The binder covers two helical stretches and an adjoining loop on its target, the DNA/RNA-binding protein Alba-like domain-containing protein from the TACK group. One helix presents methionines beside acidic glutamates, while the other ends in a patch rich in amide side chains.

Target sequence: MFDAKMIEKTIDYTVEKFLITNEPVMELAMNVLEVLNKIGKITIKGKDESCPATVSVANIITQNVLNGTTKTDKISLSSEISDDGRMISTIEIIITKISN

The binder is an antibody Fv with a heavy chain (HC) and a light chain (LC), starting as: VH: EVQLLESGGGLVQPGGSLRLSCAASGFIFRLAEMSWVRQAPGKGLEWVSSILEVLKKPYYADSVKGRFTISRDNSKNTLYLQMNSLRAEDTAVYYCARVQFQEDDPNDDAVVWGQGTTVTVSS VL: QAVLTQPASLSASPGASASLTCTLRSGISVGGYYTYWYQQKPGSPPQYLLRYRSDSDKQQGSGVPSRFSGSKDASANAGILLISGLQSEDEADYYCMIKFGLVLVFGGGTKLTVL

Structure prediction before any mutation:
Amino acid sequence: MFDAKMIEKTIDYTVEKFLITNEPVMELAMNVLEVLNKIGKITIKGKDESCPATVSVANIITQNVLNGTTKTDKISLSSEISDDGRMISTIEIIITKISN
Amino acid sequence: EVQLLESGGGLVQPGGSLRLSCAASGFIFRLAEMSWVRQAPGKGLEWVSSILEVLKKPYYADSVKGRFTISRDNSKNTLYLQMNSLRAEDTAVYYCARVQFQEDDPNDDAVVWGQGTTVTVSS
Amino acid sequence: QAVLTQPASLSASPGASASLTCTLRSGISVGGYYTYWYQQKPGSPPQYLLRYRSDSDKQQGSGVPSRFSGSKDASANAGILLISGLQSEDEADYYCMIKFGLVLVFGGGTKLTVL
Repeated sequence: MFDAKMIEKTIDYTVEKFLITNEPVMELAMNVLEVLNKIGKITIKGKDESCPATVSVANIITQNVLNGTTKTDKISLSSEISDDGRMISTIEIIITKISN
Repeated sequence: EVQLLESGGGLVQPGGSLRLSCAASGFIFRLAEMSWVRQAPGKGLEWVSSILEVLKKPYYADSVKGRFTISRDNSKNTLYLQMNSLRAEDTAVYYCARVQFQEDDPNDDAVVWGQGTTVTVSS
Repeated sequence: QAVLTQPASLSASPGASASLTCTLRSGISVGGYYTYWYQQKPGSPPQYLLRYRSDSDKQQGSGVPSRFSGSKDASANAGILLISGLQSEDEADYYCMIKFGLVLVFGGGTKLTVL
């Protein structure tokens, strides 16, 4: 008796780029999966301390939950200036469904 | 503690129907991949069906497609298997399984099985 | 169509090691997948032993002794369950499984006899 409407309520099915935050990795993975399932492709992005979680989300999807039916198309490493002026690392990962 | 308890098995004639239930506790049910796996007497394990809520569309083995329907009720933490048009070869112990891949909980097994419920389709 | 093949039976002596194979037939490399292993004793449900993809990506099931371990044989395209220091209670049926998306593919099982 929980949160079915929380999942539906918080997911924007039109997003193609998904920012990875400090929420639990499994919650993030499920949200990304729902978008990926609807759209067939998603870019996930992590900044600074969220870069490891971004990799974890991609691995959960492509190597476990939908292994064999999804793939990592591209991994982009970059940097940007944060709000406090520091250079921080970023990662973007493009995940696609292999078959619809 | 993760627990899965199947129920609803029994004796049924060919062509009949049964609905199996799997009551789940000890984990976040809405996030779990849930499966039905069966084992005919003296035989190996055979995957029947799987469901993950966010994907909406469940998956079925060819041997049961069109006859069995997997579903879940997240408000009751319960997994179901509606079995229609039963055949003698559907006779088996039916297990529910939760597949979990939480890398941050070393005490949470990746897969947990229920105790099973027996379905006998007598010809 | 993915097919997992296990030998039907295997025998080994107490204290020895048994190497149980789980060969993937489908033109797909086993290297990209977890191999899940289960033990089943007569009259009981299967019990999860472990899963293995690589030495850095594996999980031992709760309460499963460290003498059970997973590996892979790339040349045979197979997952491997190694049981060292065999004990009489290890006599059981052993199943492997690989997931392809939400589809679970089981091997036929190996009956391990400890003589």

Numbering is sequential along each chain, not by an antibody scheme. Every structure and effect reported here comes from computational prediction, not measurement.

At the start, the HC loops cover target M26, E27, M30, E34 and N37 and reach across to I60, N64 and V65. The LC loops meet target Q63, N67 and G68. Each candidate is built on the running best and compared with it.

## Isoleucine in CDR-H2

What does HC V54I do? It gives a far poorer predicted binder. The valine rests against target M30 and E34, whereas the mutant cannot be placed reliably on the target. Isoleucine is only one carbon larger, which suggests little spare room against this helix.

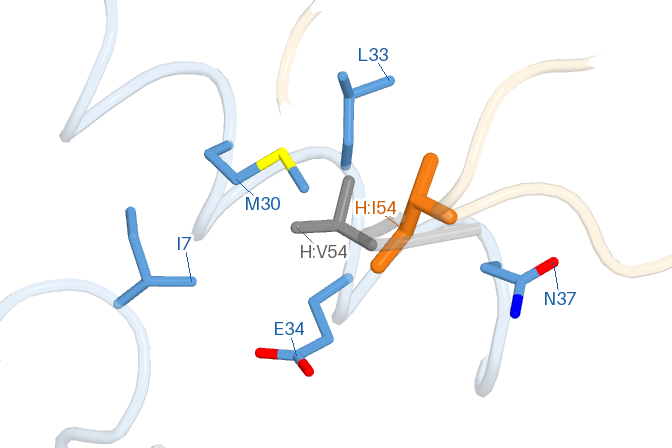
HC V54I near target M30, L33 and E34, with the old side chain gray, the new one orange and target residues blue. Here and below, any dashes link polar atoms that lie close in one sampled model; the text follows the consensus of the predictions, so the two can differ.

## Tyrosine in CDR-L3

How does LC K99Y fare? The predicted effect is strongly negative. The lysine lightly brushes target N64, V65 and N67, and no dependable complex emerges with tyrosine. A rigid ring may not fit where a slender, flexible chain does.

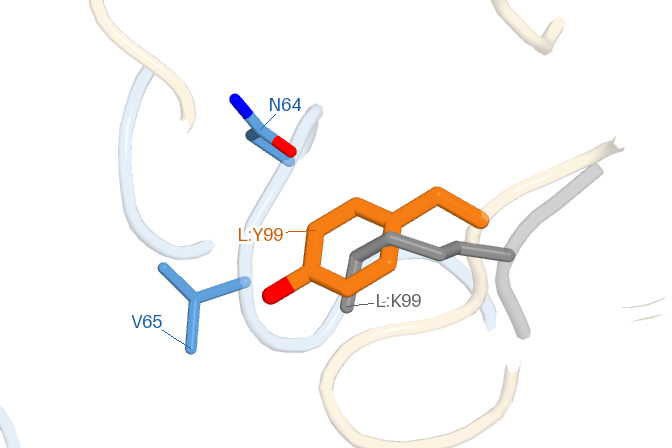
LC K99Y overlaid on the earlier pose, beside target N64 and V65.

## Asparagine in CDR-L2

What comes of LC R53N? It is computed to be very unfavorable. The arginine lies against target Q63 and hydrogen-bonds to it, but with asparagine the binder's placement is uncertain. Asparagine can also donate hydrogen bonds, though it probably lacks the reach.

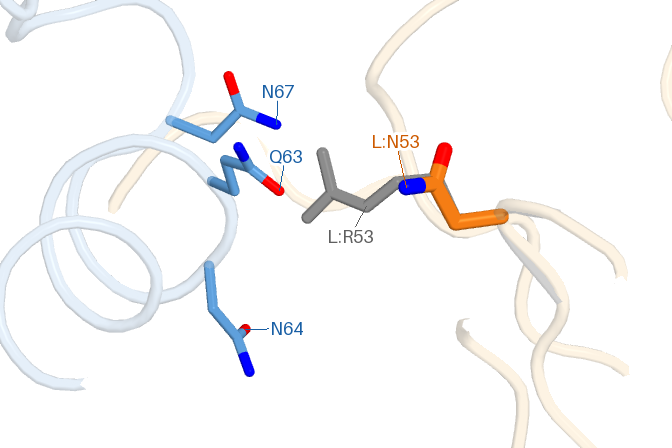
LC R53N overlaid on the earlier pose, near target Q63, N64 and N67.

## Changes in CDR-H1, H3 and L3

What happens with HC L31Y + HC E103T + LC L102M? This candidate is a better predicted binder and becomes the running best. HC L31 lies against target E27 and M30, and the tyrosine extends that coverage to M26. HC 103 has no lasting contact as either residue, and LC 102 still only grazes target V65 and L66. HC Q102 also gains contact with target V25.

Aromatic rings pair well with methionine, so the tyrosine is a plausible contributor, but its share cannot be separated from the others.

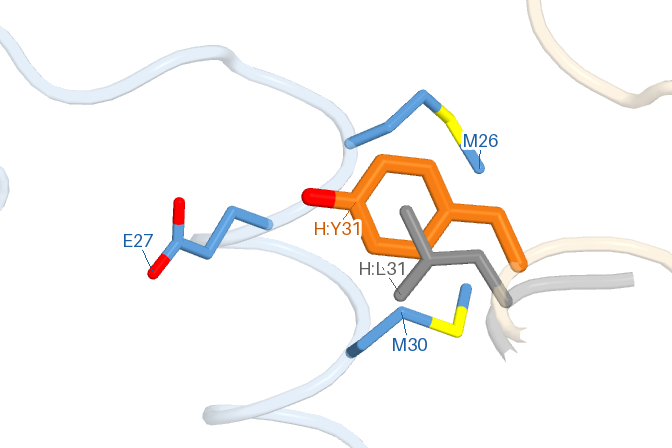
HC L31Y beside target M26, E27 and M30.

## Threonine in CDR-L2

How does LC R53T compare? Its predicted effect is strongly negative. Where arginine has a hydrogen bond and close contact with target Q63, threonine leaves no trustworthy arrangement to inspect. A second short polar replacement supports the idea that length, and perhaps charge, matters here.

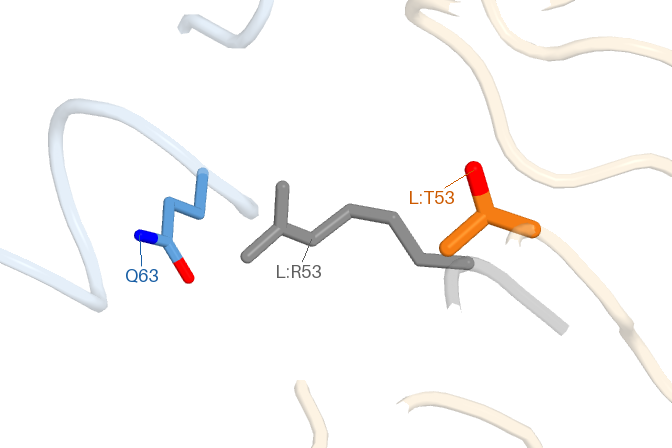
LC R53T beside target Q63.

## Changes in CDR-H3, L2 and L3

What does HC F101I + LC R53T + LC G101L produce? The result is a much poorer predicted binder. In the running best, HC F101 sits against target N64 and V65, with a backbone hydrogen bond to N64. LC R53 bonds to target Q63, and LC G101 pairs backbone to backbone with target N67.

The mutant has no reliable placement. Since LC R53T does that alone, the other two mutations cannot be judged.

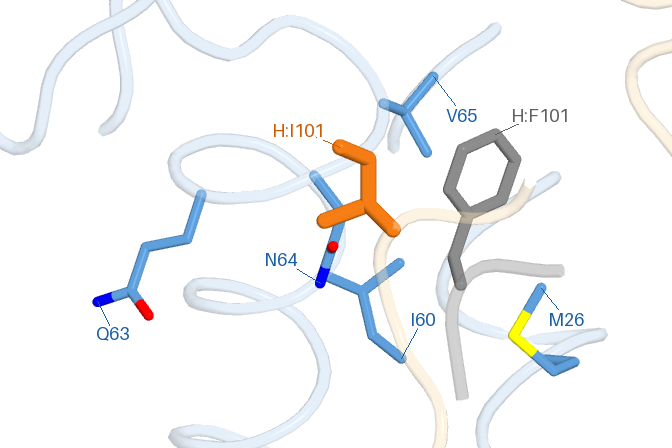
HC F101I overlaid on the earlier pose, among target M26, I60, N64 and V65.

## Glutamine in CDR-H1

What is the effect of HC E33Q? It is computed to be favorable and is carried forward. The glutamate just reaches target V65, while the glutamine keeps no consistent contact, so contacts do not explain the gain. Removing a negative charge may help beside a partly hydrophobic surface that already carries target E27 and E34.

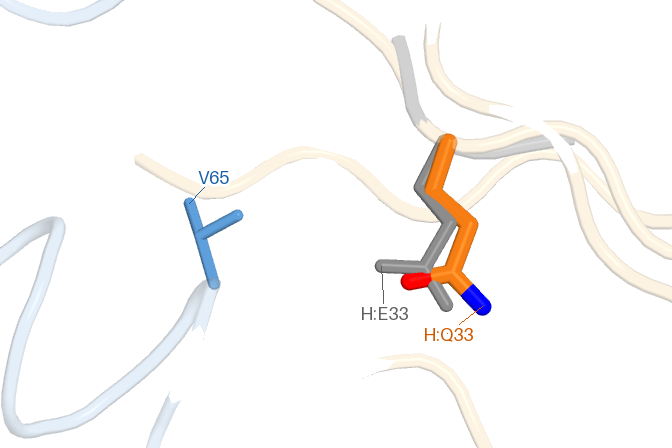
HC E33Q near target V65.

## Arginine in CDR-H1

Where does HC Y31R lead? It leads to a poorer predicted binder. The tyrosine spans target M26, E27 and M30 and hydrogen-bonds to E27. Arginine forms a salt bridge with E27 but leaves both methionines. HC F101 picks up target M30, while a salt bridge that the running best has between HC K56 and target E34 disappears. Broad coverage seems worth more at this position than an added charge pair.

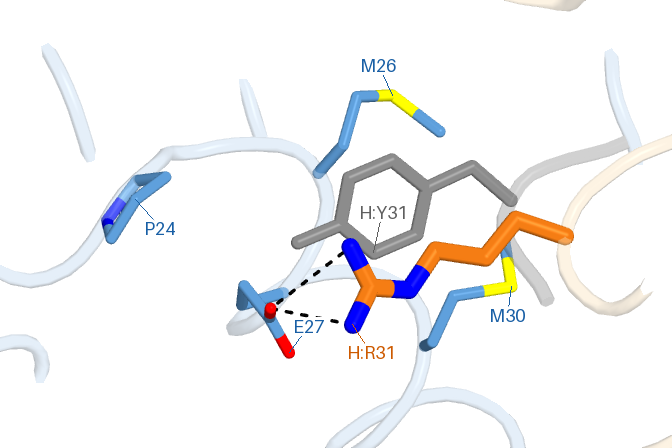
HC Y31R beside target M26, E27 and M30.

## Changes in CDR-H2, H3 and L2

How does HC L52D + HC F101M + LC R53G turn out? The predicted effect is sharply negative. Beforehand, HC L52 skims target M30, L33 and V65, HC F101 lies against target M26, N64 and V65, and LC R53 bonds to target Q63. Afterward, the complex is too uncertain to read. A charge near hydrophobic residues, a missing ring and a missing arginine could each contribute.

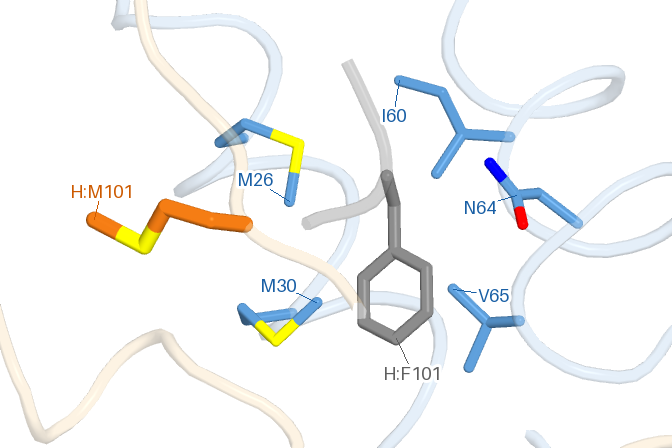
HC F101M overlaid on the earlier pose, near target M26, M30, N64 and V65.

## Glycine in CDR-L3

What about LC K99G? It is computed to be highly unfavorable. In the running best, the lysine hydrogen-bonds to the backbone of target N64 and V65. Glycine makes no lasting contact, and HC K56 loses its salt bridge to target E34. Carbonyls exposed at the end of a helix suit a positive amine, which may explain why neither glycine nor tyrosine can stand in.

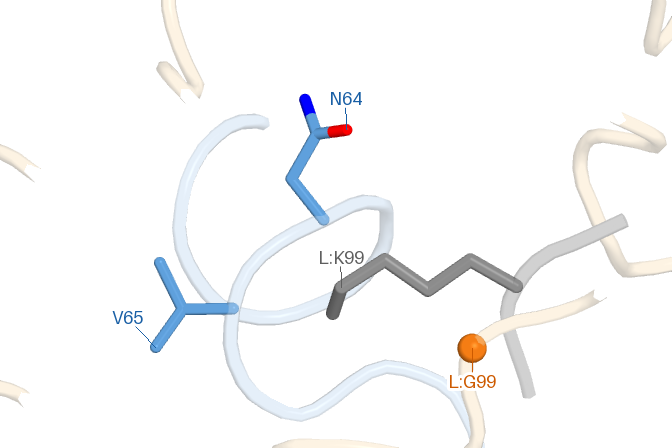
LC K99G beside target N64 and V65.

## Lysine in CDR-L1

What does LC Y33K change? The candidate is a poorer predicted binder. The tyrosine rests on target N67 and G68, whereas lysine only grazes N67. LC K99 also loses both bonds to the target backbone, and HC K56 its salt bridge. A flat ring likely fits this loop better than a mobile, charged chain.

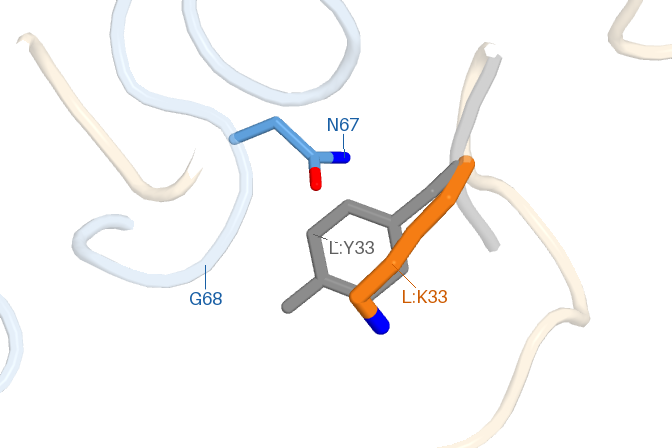
LC Y33K beside target N67 and G68.

## Tyrosine in CDR-H2

How does the design respond to HC L52Y? The predicted effect is negative. The leucine makes only glancing contact with target M30, L33 and V65. Tyrosine presses more firmly on L33 and V65, but the HC K56 salt bridge to target E34 is lost. The added bulk may shift the loop, gaining local contact at a neighbor's expense.

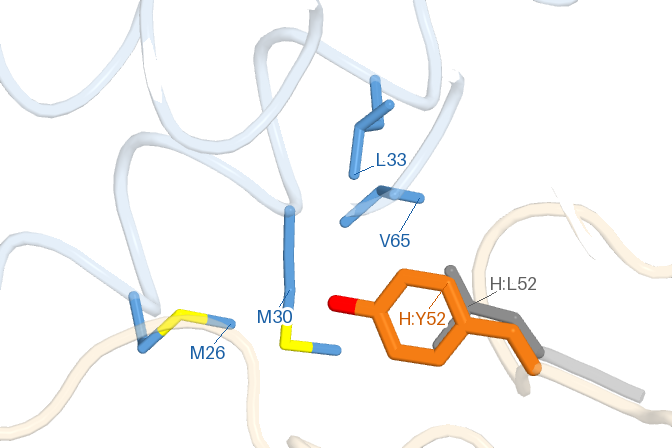
HC L52Y among target M26, M30, L33 and V65.

## Asparagine in CDR-H3

What follows from HC Q100N? It yields a better predicted binder, which becomes the running best. Both residues merely brush target N64, so the contacts offer no explanation. The shorter amide might suit the shape of the loop that presents HC F101.

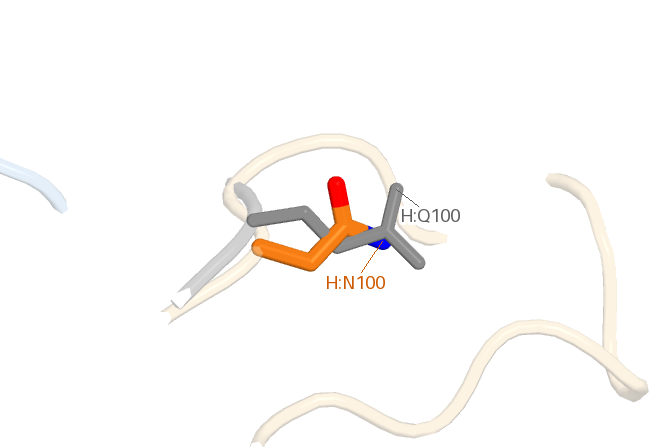
HC Q100N, with no target residue close enough to be drawn.

## Glutamine in CDR-H2

How does HC L55Q perform? It is computed to be very unfavorable. The leucine nestles against target L33 and N37, with a backbone hydrogen bond to N37. With glutamine, no convincing bound arrangement appears. Glutamine has the same backbone, so the loss of a hydrophobic side chain is the likelier cause.

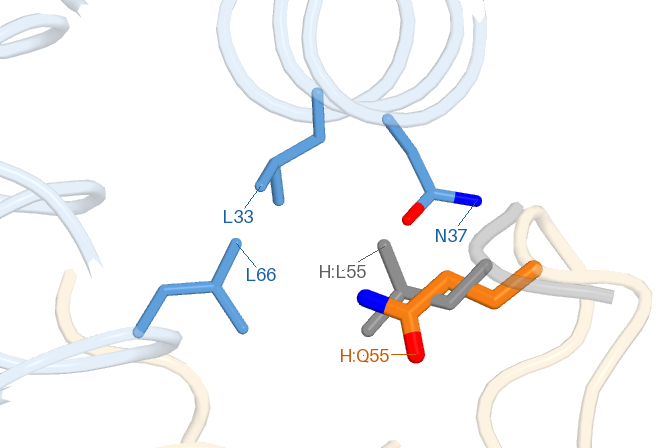
HC L55Q overlaid on the earlier pose, near target L33, N37 and L66.

## Changes in CDR-H1, H2 and L3

What results from HC Y31I + HC L52F + LC F100T? Together they make a poorer predicted binder. HC I31 keeps target M26 and M30 but gives up the contact and hydrogen bond with E27. HC F52 firms up leucine's light contacts with target M30, L33 and V65. LC T100 skims target G68 and T69 as well as the original N67.

HC K56 again loses its salt bridge. This echoes HC L52Y, although no single mutation can be blamed.

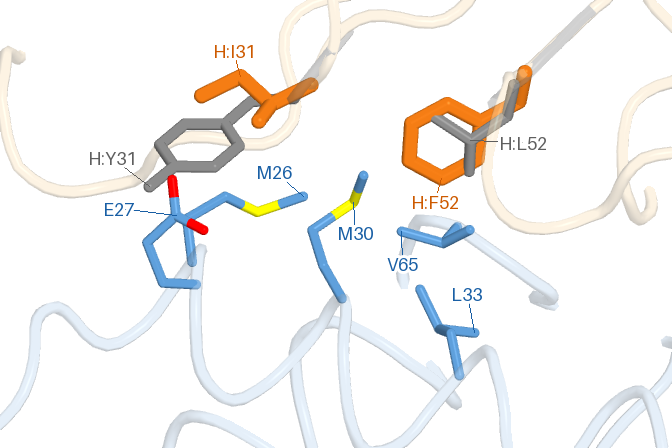
HC Y31I + HC L52F near target M26, E27, M30, L33 and V65.

## Two loops and the framework

What does HC Y31F + HC V54Y + LC R51S do? Its predicted effect is strongly negative. HC F31 retains target M26, E27 and M30 but lacks the hydroxyl to bond with E27. HC 54 goes from touching target M30, L33 and E34 to M30 alone, and framework position LC 51 loses its faint contact with target N64.

HC L55 and HC K56 also lose their bonds to target N37 and E34, respectively. Crowding at HC 54 would fit both this result and HC V54I, but it is not isolated here.

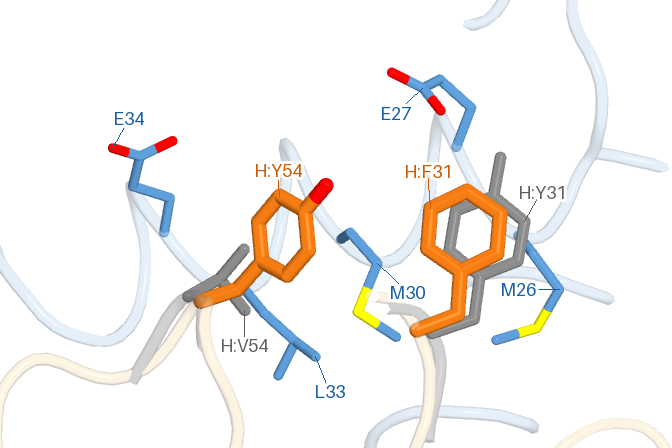
HC V54Y + HC Y31F beside target M26, E27, M30, L33 and E34.

## Changes in CDR-H1 and L3

How does HC R30G + HC Y31F + LC F100Y fare? It is a far poorer predicted binder. Target E27 loses both its salt bridge with HC R30 and its hydrogen bond with HC Y31, although phenylalanine keeps the ring contacts. Target E34 loses HC V54 and HC K56.

LC 100 goes from brushing target N67 to lying against G68 and T69, with a hydrogen bond to the G68 backbone. That gain apparently cannot offset the losses at the two glutamates.

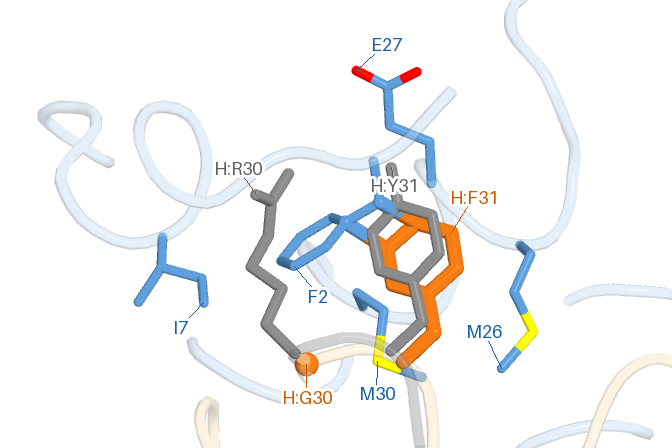
HC Y31F + HC R30G near target M26, E27 and M30, with the old binder overlaid on the new pose.

## The overall best design

The overall best carries HC L31Y + HC E33Q + HC Q100N + HC E103T + LC L102M. It is a far better predicted binder than the start, with a confidently modelled interface.

Its sequence is: VH: EVQLLESGGGLVQPGGSLRLSCAASGFIFRYAQMSWVRQAPGKGLEWVSSILEVLKKPYYADSVKGRFTISRDNSKNTLYLQMNSLRAEDTAVYYCARVNFQTDDPNDDAVVWGQGTTVTVSS VL: QAVLTQPASLSASPGASASLTCTLRSGISVGGYYTYWYQQKPGSPPQYLLRYRSDSDKQQGSGVPSRFSGSKDASANAGILLISGLQSEDEADYYCMIKFGMVLVFGGGTKLTVL

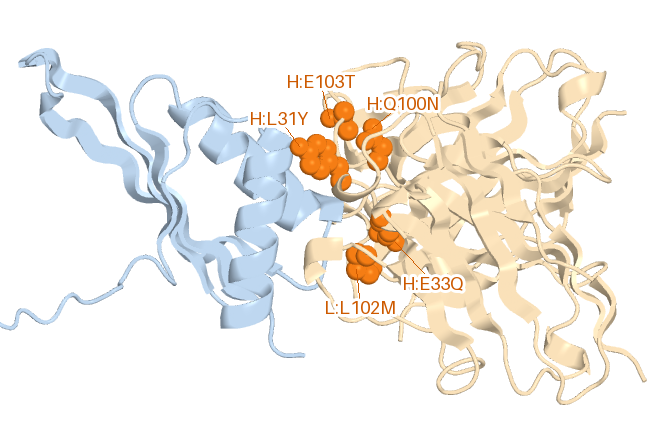
The whole final complex, with the target pale blue, the binder pale orange and side chains that differ from the start as orange spheres.

## What the target wants

Along the methionine-bearing helix, the predictions favor hydrophobic coverage with polar partners for the glutamates. HC Y31 covers target M26 and M30 and joins HC R30 in holding target E27. Compact HC V54 and hydrophobic HC L55 lie over target L33, while HC K56 pairs with target E34, a bridge missing from many poorer candidates. HC F101 spans both helices, though its ring is never tested alone.

At the other helix and its loop, they favor long, positive hydrogen-bond donors: LC R53 for target Q63, and LC K99 for the backbone of target N64 and V65. The LC Y33 ring covers target N67 and G68, and LC G32 and LC G101 bond to N67 through their backbones. At the margins, neutral HC Q33 and short HC N100 are preferred.

The predictions argue against extra bulk at HC 52 or HC 54, a polar residue at HC 55, positive chains in place of the tyrosines at HC 31 and LC 33, and replacing LC R53 or LC K99.